The target is a BadM/Rrf2 family transcriptional regulator from Serpentinicella.

Target sequence: MSGIINLSEMVTLGLHSMVLIANKEKPLLSVKEIAFSTNSSEFHLSKVLQILVKKGFIKSVRGPKGGFTLAMEPENISFYDIYTALEGPVNIKKCPISCNNCAFQSCIFANVLEKLNDELIQFLQTQKLNEFLR

Starting minibinder sequence: GKEEDEKVKKYVEETYKEHPEYFSDDVAQFMELVEEMAEEYRKKNGIDAELSDEELYAAFDEFFEEVEGEELSPKERAIKALQFIVKKLREKNQ

Predicted starting complex, target first:
């Protein structure tokens, strides 16, 4: 469901891919299988998965029966770990204008942007991959 | 140039002869193979410049646009992809 707040396509694909791989229905999932389940292009997904391989979250196995499997225990992987692996460190701005001196006596956003960022980060930090196993 | 393109082709063909199972239609396996071959080729041929992950994936984006609609075997695709990436490495090395 789309709205004012959206995670990037890269993060969205990464999180869904990790849950699919962790869900042990098959010992290995191919990029074609994951792309079908996520309605995404195999190329874009391959880029995301290679980053996750390089960061040590998953392993790739070559060959006709190849694919991806977890390289870590799912209870050791938070959604925040995946997010920062794909997007880099979180840089929270309190003001979208990014100026040093605010011309306003009170924030016209009433700090709602900061509160929403904090809530999302807390969610990502507390969600572990093992909570989505079947 | 043409000499380097032929050198790259020969390298990929030698790899295919020894490891035909590495060459797959699977896009993820293809990209992983080409990255590994590019790193080995770069070292063997004294190319000091390296592509960052961001630069490498941008090169793959551009490559896939260039070959869109072509019917390429896994070996042919690897040859063309590595030729494309080596060209990027040489341009960065200048």
């Amino acid at each position: 469901m789309s709205g004012i707040i959206n995670l990037s396509e890269m993060v969205t694909l990464g999180l869904h891919s990790m849950v699919l791989i962790a869900n042990k229905e098959k010992p290995l999932l191919s990029v074609k299988e994951i792309a079908f389940s996520t309605n995404s292009s195999e190329f874009h997904l391959s880029k995301v998965l290679q980053i996750l391989v390089k960061k040590g979250f998953i392993k790739s196995v070559r060959g006709p029966k190849g694919g991806f499997t977890l390289a870590m225990e799912p209870e050791n992987i938070s959604f925040y770990d995946i997010y920062t692996a794909l997007e880099g460190p979180v840089n929270i701005k309190k003001c979208p204008i990014s100026c040093n001196n605010c011309a306003f006596q009170s924030c016209i956003f009433a700090n709602v942007l900061e509160k929403l960022n904090d809530e999302l980060i807390q969610f990502l930090q507390t969600q572990k991959l093992n909570e989505f196993l079947r | 140039g043409k000499e380097e393109d032929e050198k790259v082709k020969k390298y990929v063909e030698e790899t295919y002869k020894e490891h035909p199972e590495y060459f797959s239609d699977d896009v993820a396996q293809f990209m992983e193979l080409v990255e590994e071959m590019a790193e080995e080729y770069r070292k063997k041929n004294g190319i000091d410049a390296e592509l960052s992950d961001e630069e490498l994936y941008a090169a793959f984006d551009e490559f896939f646009e260039e070959v869109e609609g072509e019917e390429l075997s896994p070996k042919e695709r690897a040859i063309k992809a590595l030729q494309f990436i080596v060209k990027k490495l040489r341009e960065k090395n200048q």

All structures and outcomes here come from computed predictions, with no affinity measured.

In the first round, introducing S24N gave a predicted improvement in binding. Ser24, in a binder loop, had made no steady contact, whereas Asn24 just grazed the target's Gly63 and Pro64. Elsewhere, the binder's Tyr57 drew away from target Gln50 and Ile51. The slightly longer polar side chain may have suited the loop opposite, though so light a touch explains little. S24N entered the baseline, the best design so far.

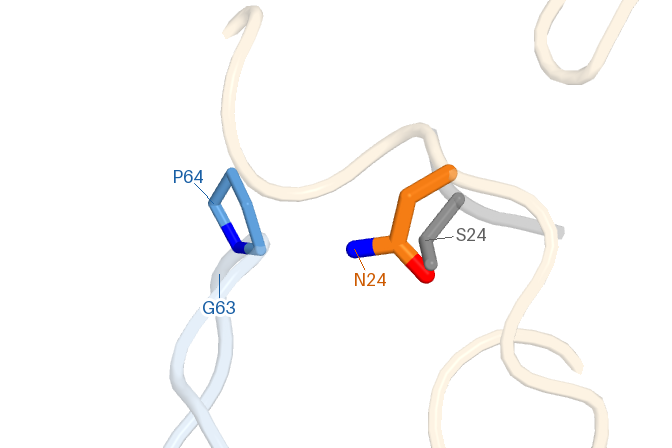
S24N beside target Gly63 and Pro64, with the old side chain in gray, the new one in orange and target residues in blue. In every panel, a dashed line is a polar contact in that particular model; the discussion ignores those that don't recur across predictions.

V27P was expected to weaken binding severely. In the binder's second helix, proline lay against target Glu42 and Phe43, as valine had. Binder Met31 gained contact with target Ser46 and Lys47, but binder Ala28 lost target Val31, and binder Leu or Phe at the interface was not spared either: Phe60 lost target Phe43. Proline has no backbone amide hydrogen and restricts the chain, so it may have shifted how the helix sat.

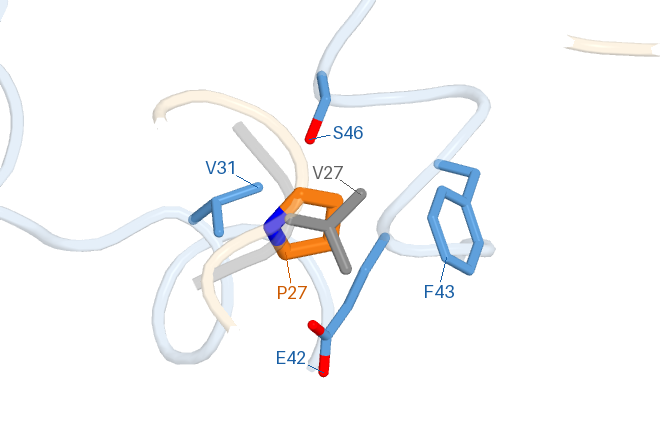
V27P with target Val31, Glu42, Phe43 and Ser46.

The Q29D variant had far lower predicted affinity than the baseline. Gln29, also in the second helix, had rested against target Arg62 and hydrogen-bonded to the backbone of target Gly63. With aspartate, the binder could not be placed reliably. A negative charge near arginine might look attractive, but aspartate is shorter and lacks glutamine's hydrogen-bond donor, which probably mattered more.

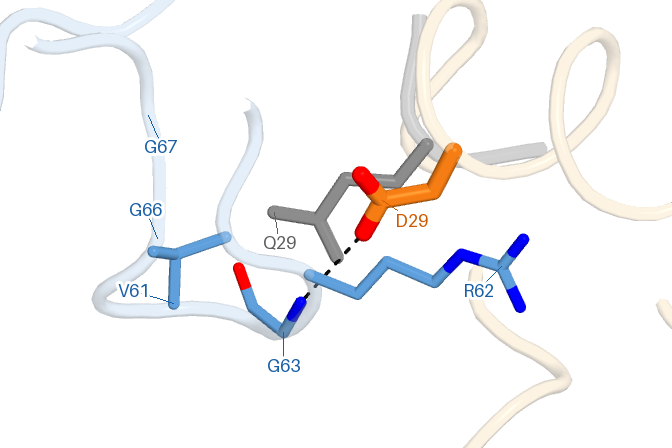
Q29D with target Val61, Arg62, Gly63, Gly66 and Gly67.

The N24Y mutant was predicted to bind less avidly than the baseline. Tyrosine pressed against target Gly63 and Pro64, which asparagine had only brushed, while binder Ala28 lost its packing against target Ser46. The large ring may have gained local contact at the cost of seating the neighboring helix. Asn24 stayed.

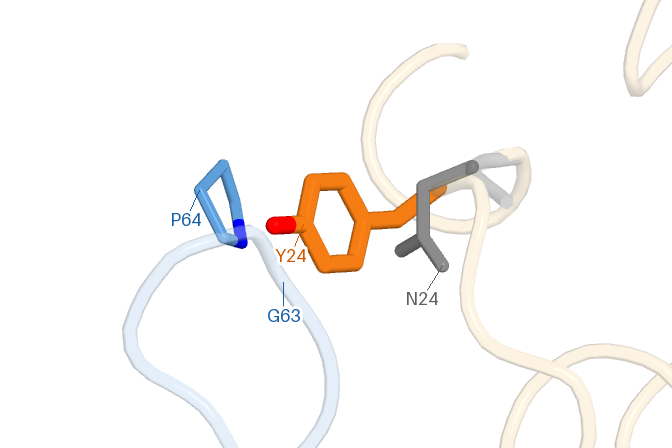
N24Y beside target Gly63 and Pro64.

With E36A, predicted binding went down sharply. Glu36, farther along the binder's second helix, had formed a salt bridge with target Arg62. Alanine offers neither the charge nor the reach for that pairing, and no dependable model of the complex emerged. This suggested that the salt bridge helped anchor the binder.

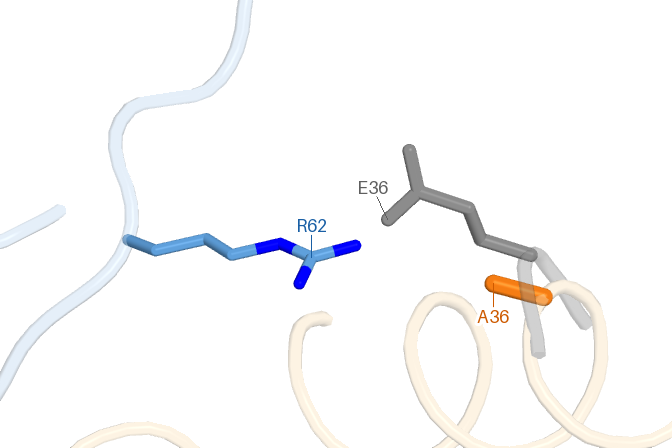
E36A with target Arg62.

When introduced into the binder, E32Y greatly impaired predicted binding. In the baseline, Glu32 hydrogen-bonded to target Ser60 and formed a salt bridge with target Arg62, one helical turn from binder Glu36. The tyrosine variant had no trustworthy placement. A bulky, neutral ring probably could not replace a carboxylate serving both partners.

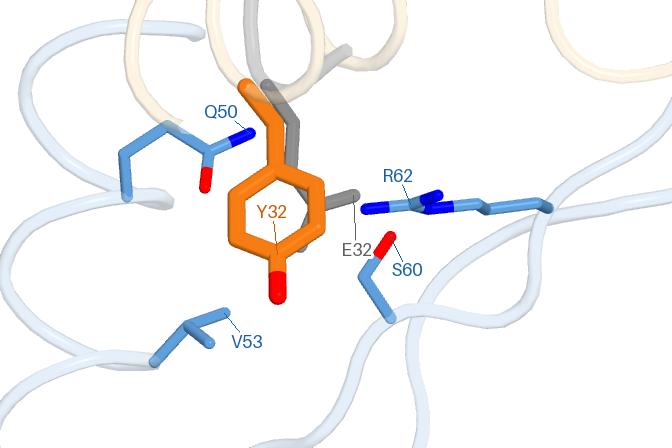
E32Y with target Gln50, Val53, Ser60 and Arg62.

For E36R, the computed verdict was a large impairment. The swap put a positive side chain where binder Glu36 had paired with target Arg62, and the binding arrangement became uncertain. Repulsion may have contributed, but neutral alanine had also fared badly, so loss of the acidic partner was the simplest shared explanation.

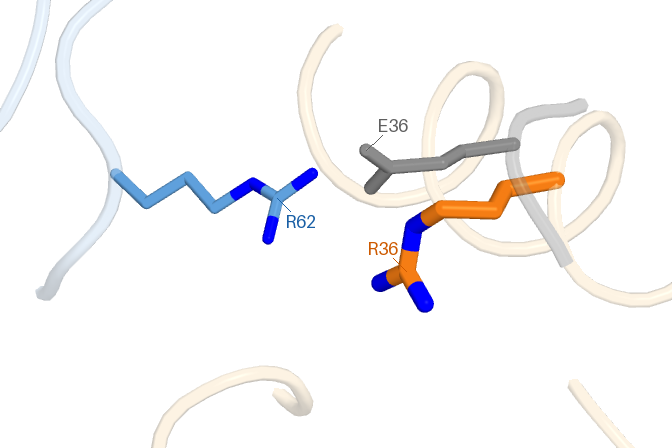
E36R with target Arg62.

E21A was expected to leave binding about as it was. Glu21, in the binder's loop, only skimmed target Gly63 and Pro64, and alanine did the same. Unlike the glutamates facing target Arg62, this one had no salt bridge across the interface to lose. The baseline kept Glu21.

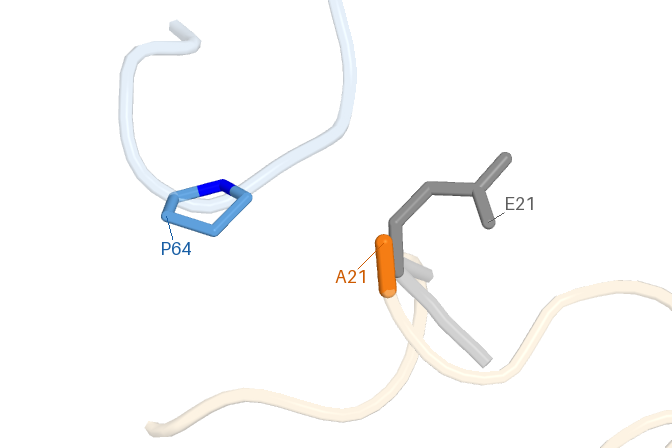
E21A near target Pro64.

Modelled affinity was lower for the F60A variant than for the baseline. Phe60, in the binder's third helix, had packed against the ring of target Phe43. Alanine still reached that ring, but a methyl group covers much less nonpolar surface, which plausibly accounted for the decline.

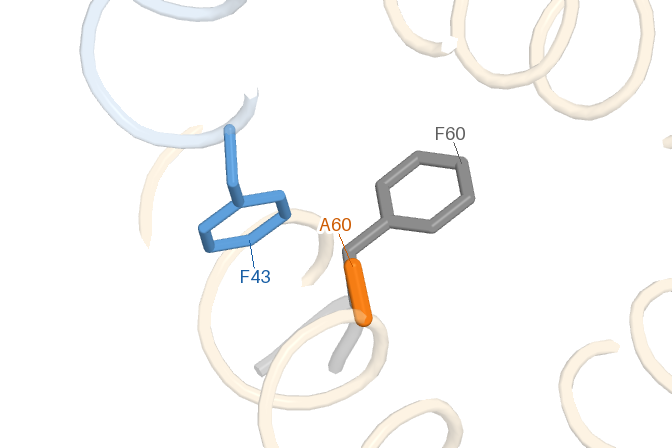
F60A against target Phe43.

The Q29R mutant was expected to bind much less avidly than the baseline. The contacts of binder Gln29 with target Arg62 and the Gly63 backbone gave way to a complex that could not be modelled with confidence. Arginine can donate hydrogen bonds, but it is longer and would bring positive charge near Arg62. Since both charges had now fared poorly here, glutamine's size and neutral amide seemed important.

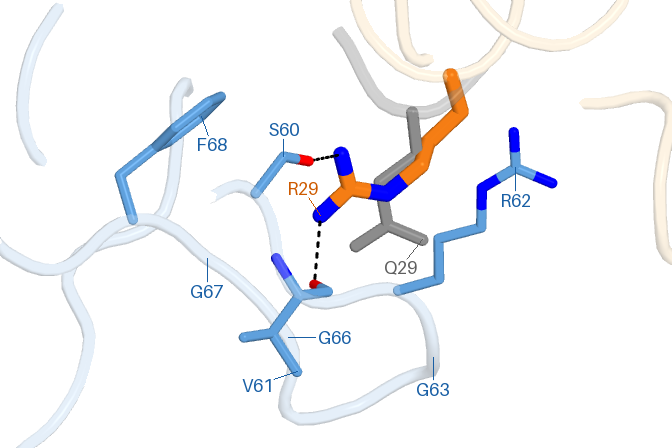
Q29R with the target segment Ser60 to Gly63 and with Gly66, Gly67 and Phe68.

Predicted binding went up with D61K. Asp61, in the binder's third helix, had touched target Phe43 and formed a salt bridge with target Lys47. Lysine gave up the bridge but kept the Phe43 contact, and binder Met31 gained packing against target Ser46. Lysine's long hydrocarbon stem may have suited the aromatic ring better, and exposed salt bridges often contribute little because water competes for both charges. D61K joined S24N in the baseline.

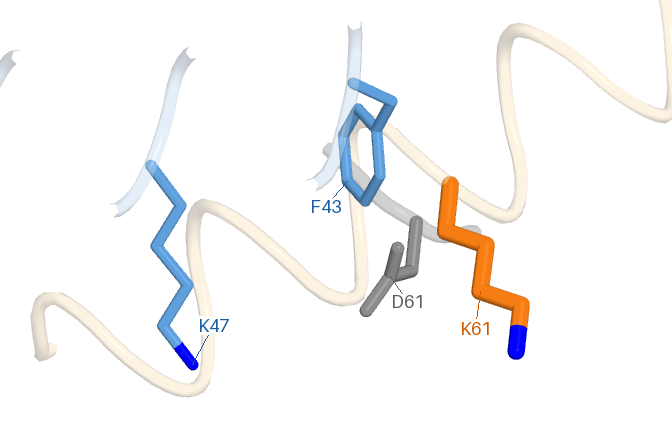
D61K with target Phe43 and Lys47.

Introduced into that design, F60L improved modelled binding. Leucine lay against target Phe43 as phenylalanine had, and binder Glu32 gained packing against target Arg62. Together with the alanine result, this suggested that binder position 60 needed hydrophobic bulk but not an aromatic ring, with branched leucine perhaps fitting more comfortably. F60L was carried forward.

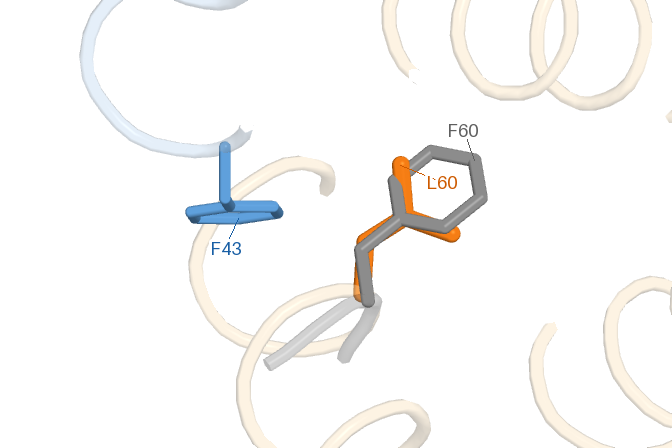
F60L against target Phe43.

With T15Y introduced, the prediction was essentially no change. Neither threonine nor tyrosine at this position in the binder's first helix made steady contact with the target. The added ring apparently had nothing to engage across the interface, and Thr15 was retained.

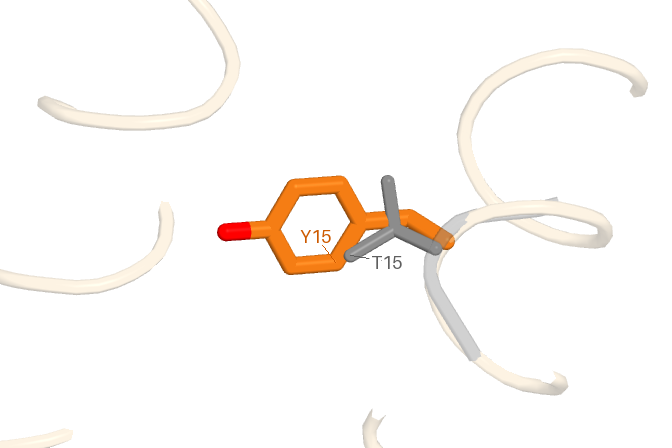
T15Y, with no target residue close enough to be drawn.

K61D was expected to weaken binding. This reversal restored the binder's salt bridge to target Lys47 and kept its contact with target Phe43, yet the design fell behind the baseline. Lysine had thus been favored with either phenylalanine or leucine next door at position 60, a reminder that an extra salt bridge need not make a better interface. Lys61 stayed.

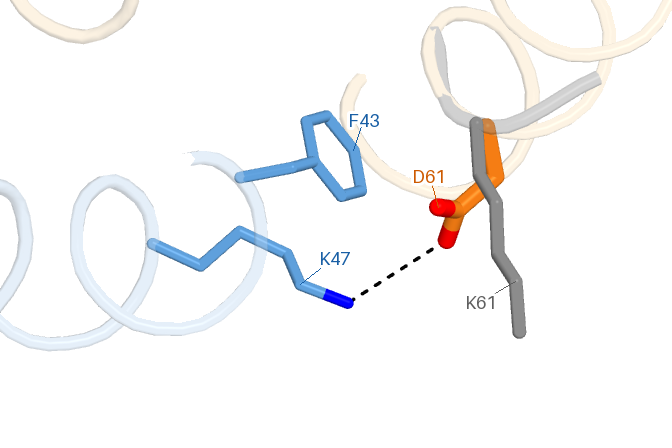
K61D with target Phe43 and Lys47.

The V27P variant, made this time on the updated baseline, had far lower computed affinity. Proline kept valine's contact with target Glu42, and binder Tyr57 picked up contact with target Phe43. Those contacts did not explain the drop, but its recurrence in a second background was consistent with proline constraining the binder's backbone unfavorably.

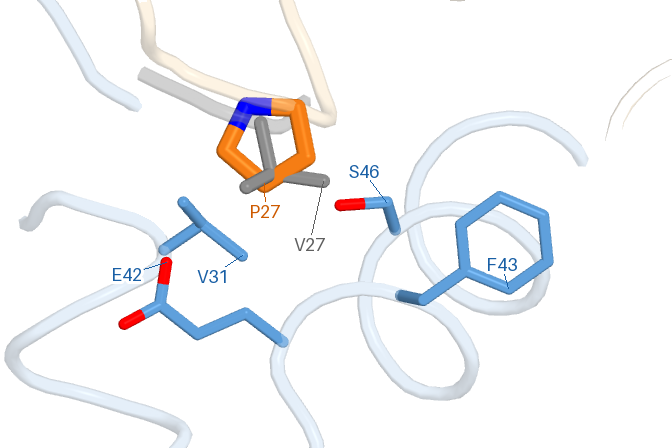
V27P with target Val31, Glu42, Phe43 and Ser46.

The Q29L mutant was predicted to bind far less avidly than the baseline. Leucine lay against target Gly66 and Phe68, abandoning glutamine's contact with Arg62 and its hydrogen bond to Gly63. Binder Glu21 and Asn24 formed hydrogen bonds to the Gly63 backbone instead, while binder Val27 and Glu32 lost their packing against target Glu42 and Arg62, respectively. The substitute bonds apparently could not make up for the missing amide and the rearrangement.

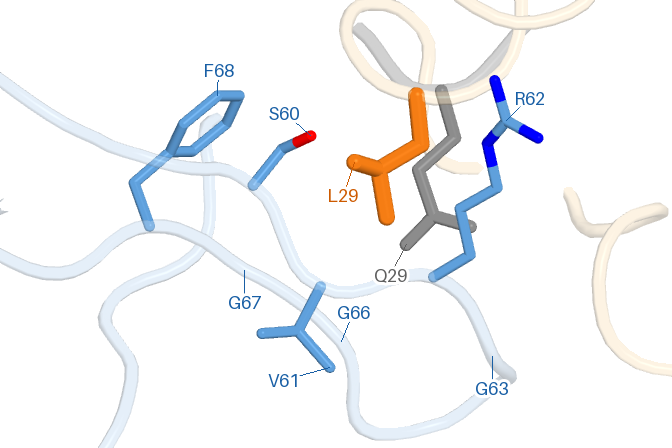
Q29L with the target segment Ser60 to Gly63 and with Gly66, Gly67 and Phe68.

Computed binding fell steeply with Q29Y. No reliable bound arrangement was found once tyrosine replaced binder Gln29. Its hydroxyl can form hydrogen bonds, but at the end of a rigid ring it probably could not reach the target's Gly63 backbone as glutamine had while lying along Arg62. Acidic, basic, aliphatic and aromatic replacements had now all fallen far short.

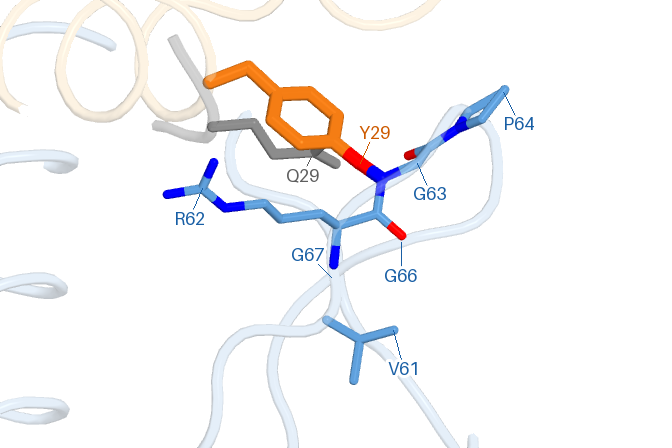
Q29Y with target Val61, Arg62, Gly63, Pro64, Gly66 and Gly67.

When placed in the binder, Y22L had no appreciable effect on predicted binding. Tyr22, in the loop, had leaned on target Arg62, and leucine preserved that contact. Nonpolar packing seemed sufficient here, with no evident need for the ring or its hydroxyl. The baseline kept Tyr22.

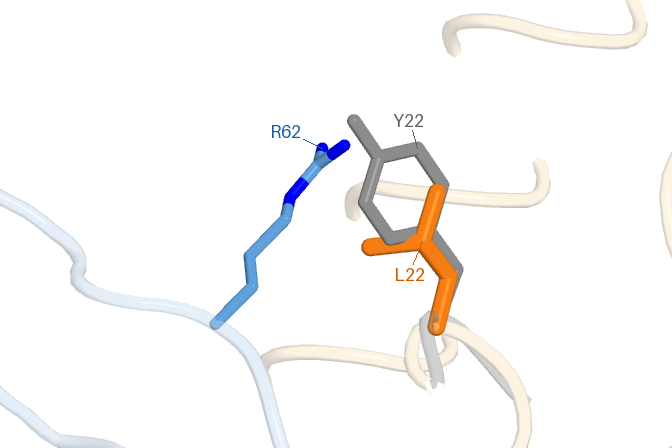
Y22L against target Arg62.

Introducing V27E brought a predicted verdict of severe impairment. Binder Val27 had sat against target Glu42, so glutamate put two negative charges close together. It also contacted target Phe43 and hydrogen-bonded to its backbone, while binder Leu60 lost its hold on that residue. Repulsion and disturbed packing probably outweighed the new bond, and Val27 remained.

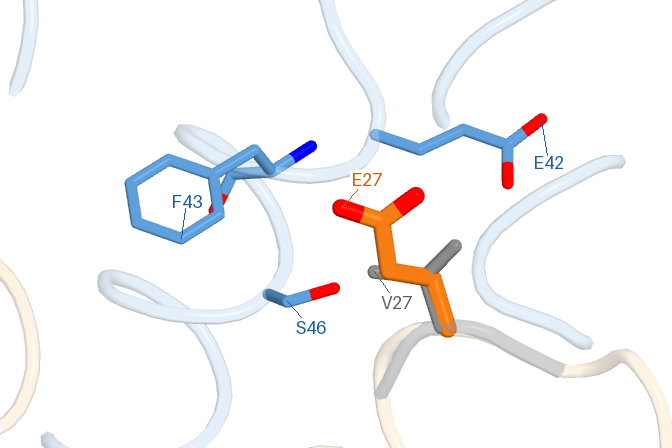
V27E with target Glu42, Phe43 and Ser46.

The best design overall carried S24N, F60L and D61K. It was predicted to bind far better than the starting design, and its interface was modelled with confidence.

Final sequence: GKEEDEKVKKYVEETYKEHPEYFNDDVAQFMELVEEMAEEYRKKNGIDAELSDEELYAALKEFFEEVEGEELSPKERAIKALQFIVKKLREKNQ

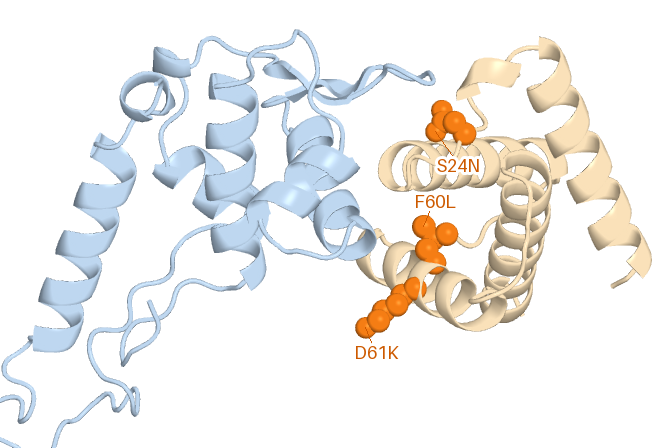
The final complex, with the target in pale blue, the binder in pale orange and side chains that differ from the start as orange spheres.

For this target, the predictions favor a binder that meets the loop around Arg62 with precise polar chemistry. That means a neutral glutamine at binder position 29 to hydrogen-bond with the target's Gly63 backbone, and glutamates at 32 and 36 to pair with target Arg62, with Glu32 also reaching target Ser60. Every replacement tried at those positions was heavily penalized. Nearby, binder position 24 favors asparagine over serine or tyrosine, position 22 accepts tyrosine or leucine, and positions 15 and 21 tolerated the swaps tried.

Around target Phe43, the predictions favor well-fitted nonpolar packing: leucine at binder position 60 over phenylalanine or alanine, and lysine at 61 over aspartate, even at the cost of a salt bridge. Binder position 27, facing target Glu42, favors valine. Other contacts in the final model went untested: binder Met31 and Phe64 on target Phe43, binder Ala28 against target Val31, Ser46 and Phe68, binder Tyr57 on target Lys47, and binder Glu35 and Asp53 paired with target Lys54. The changes the predictions most strongly disfavor are proline or negative charge at binder position 27, replacement of Gln29, and loss of either acidic partner for the target's Arg62.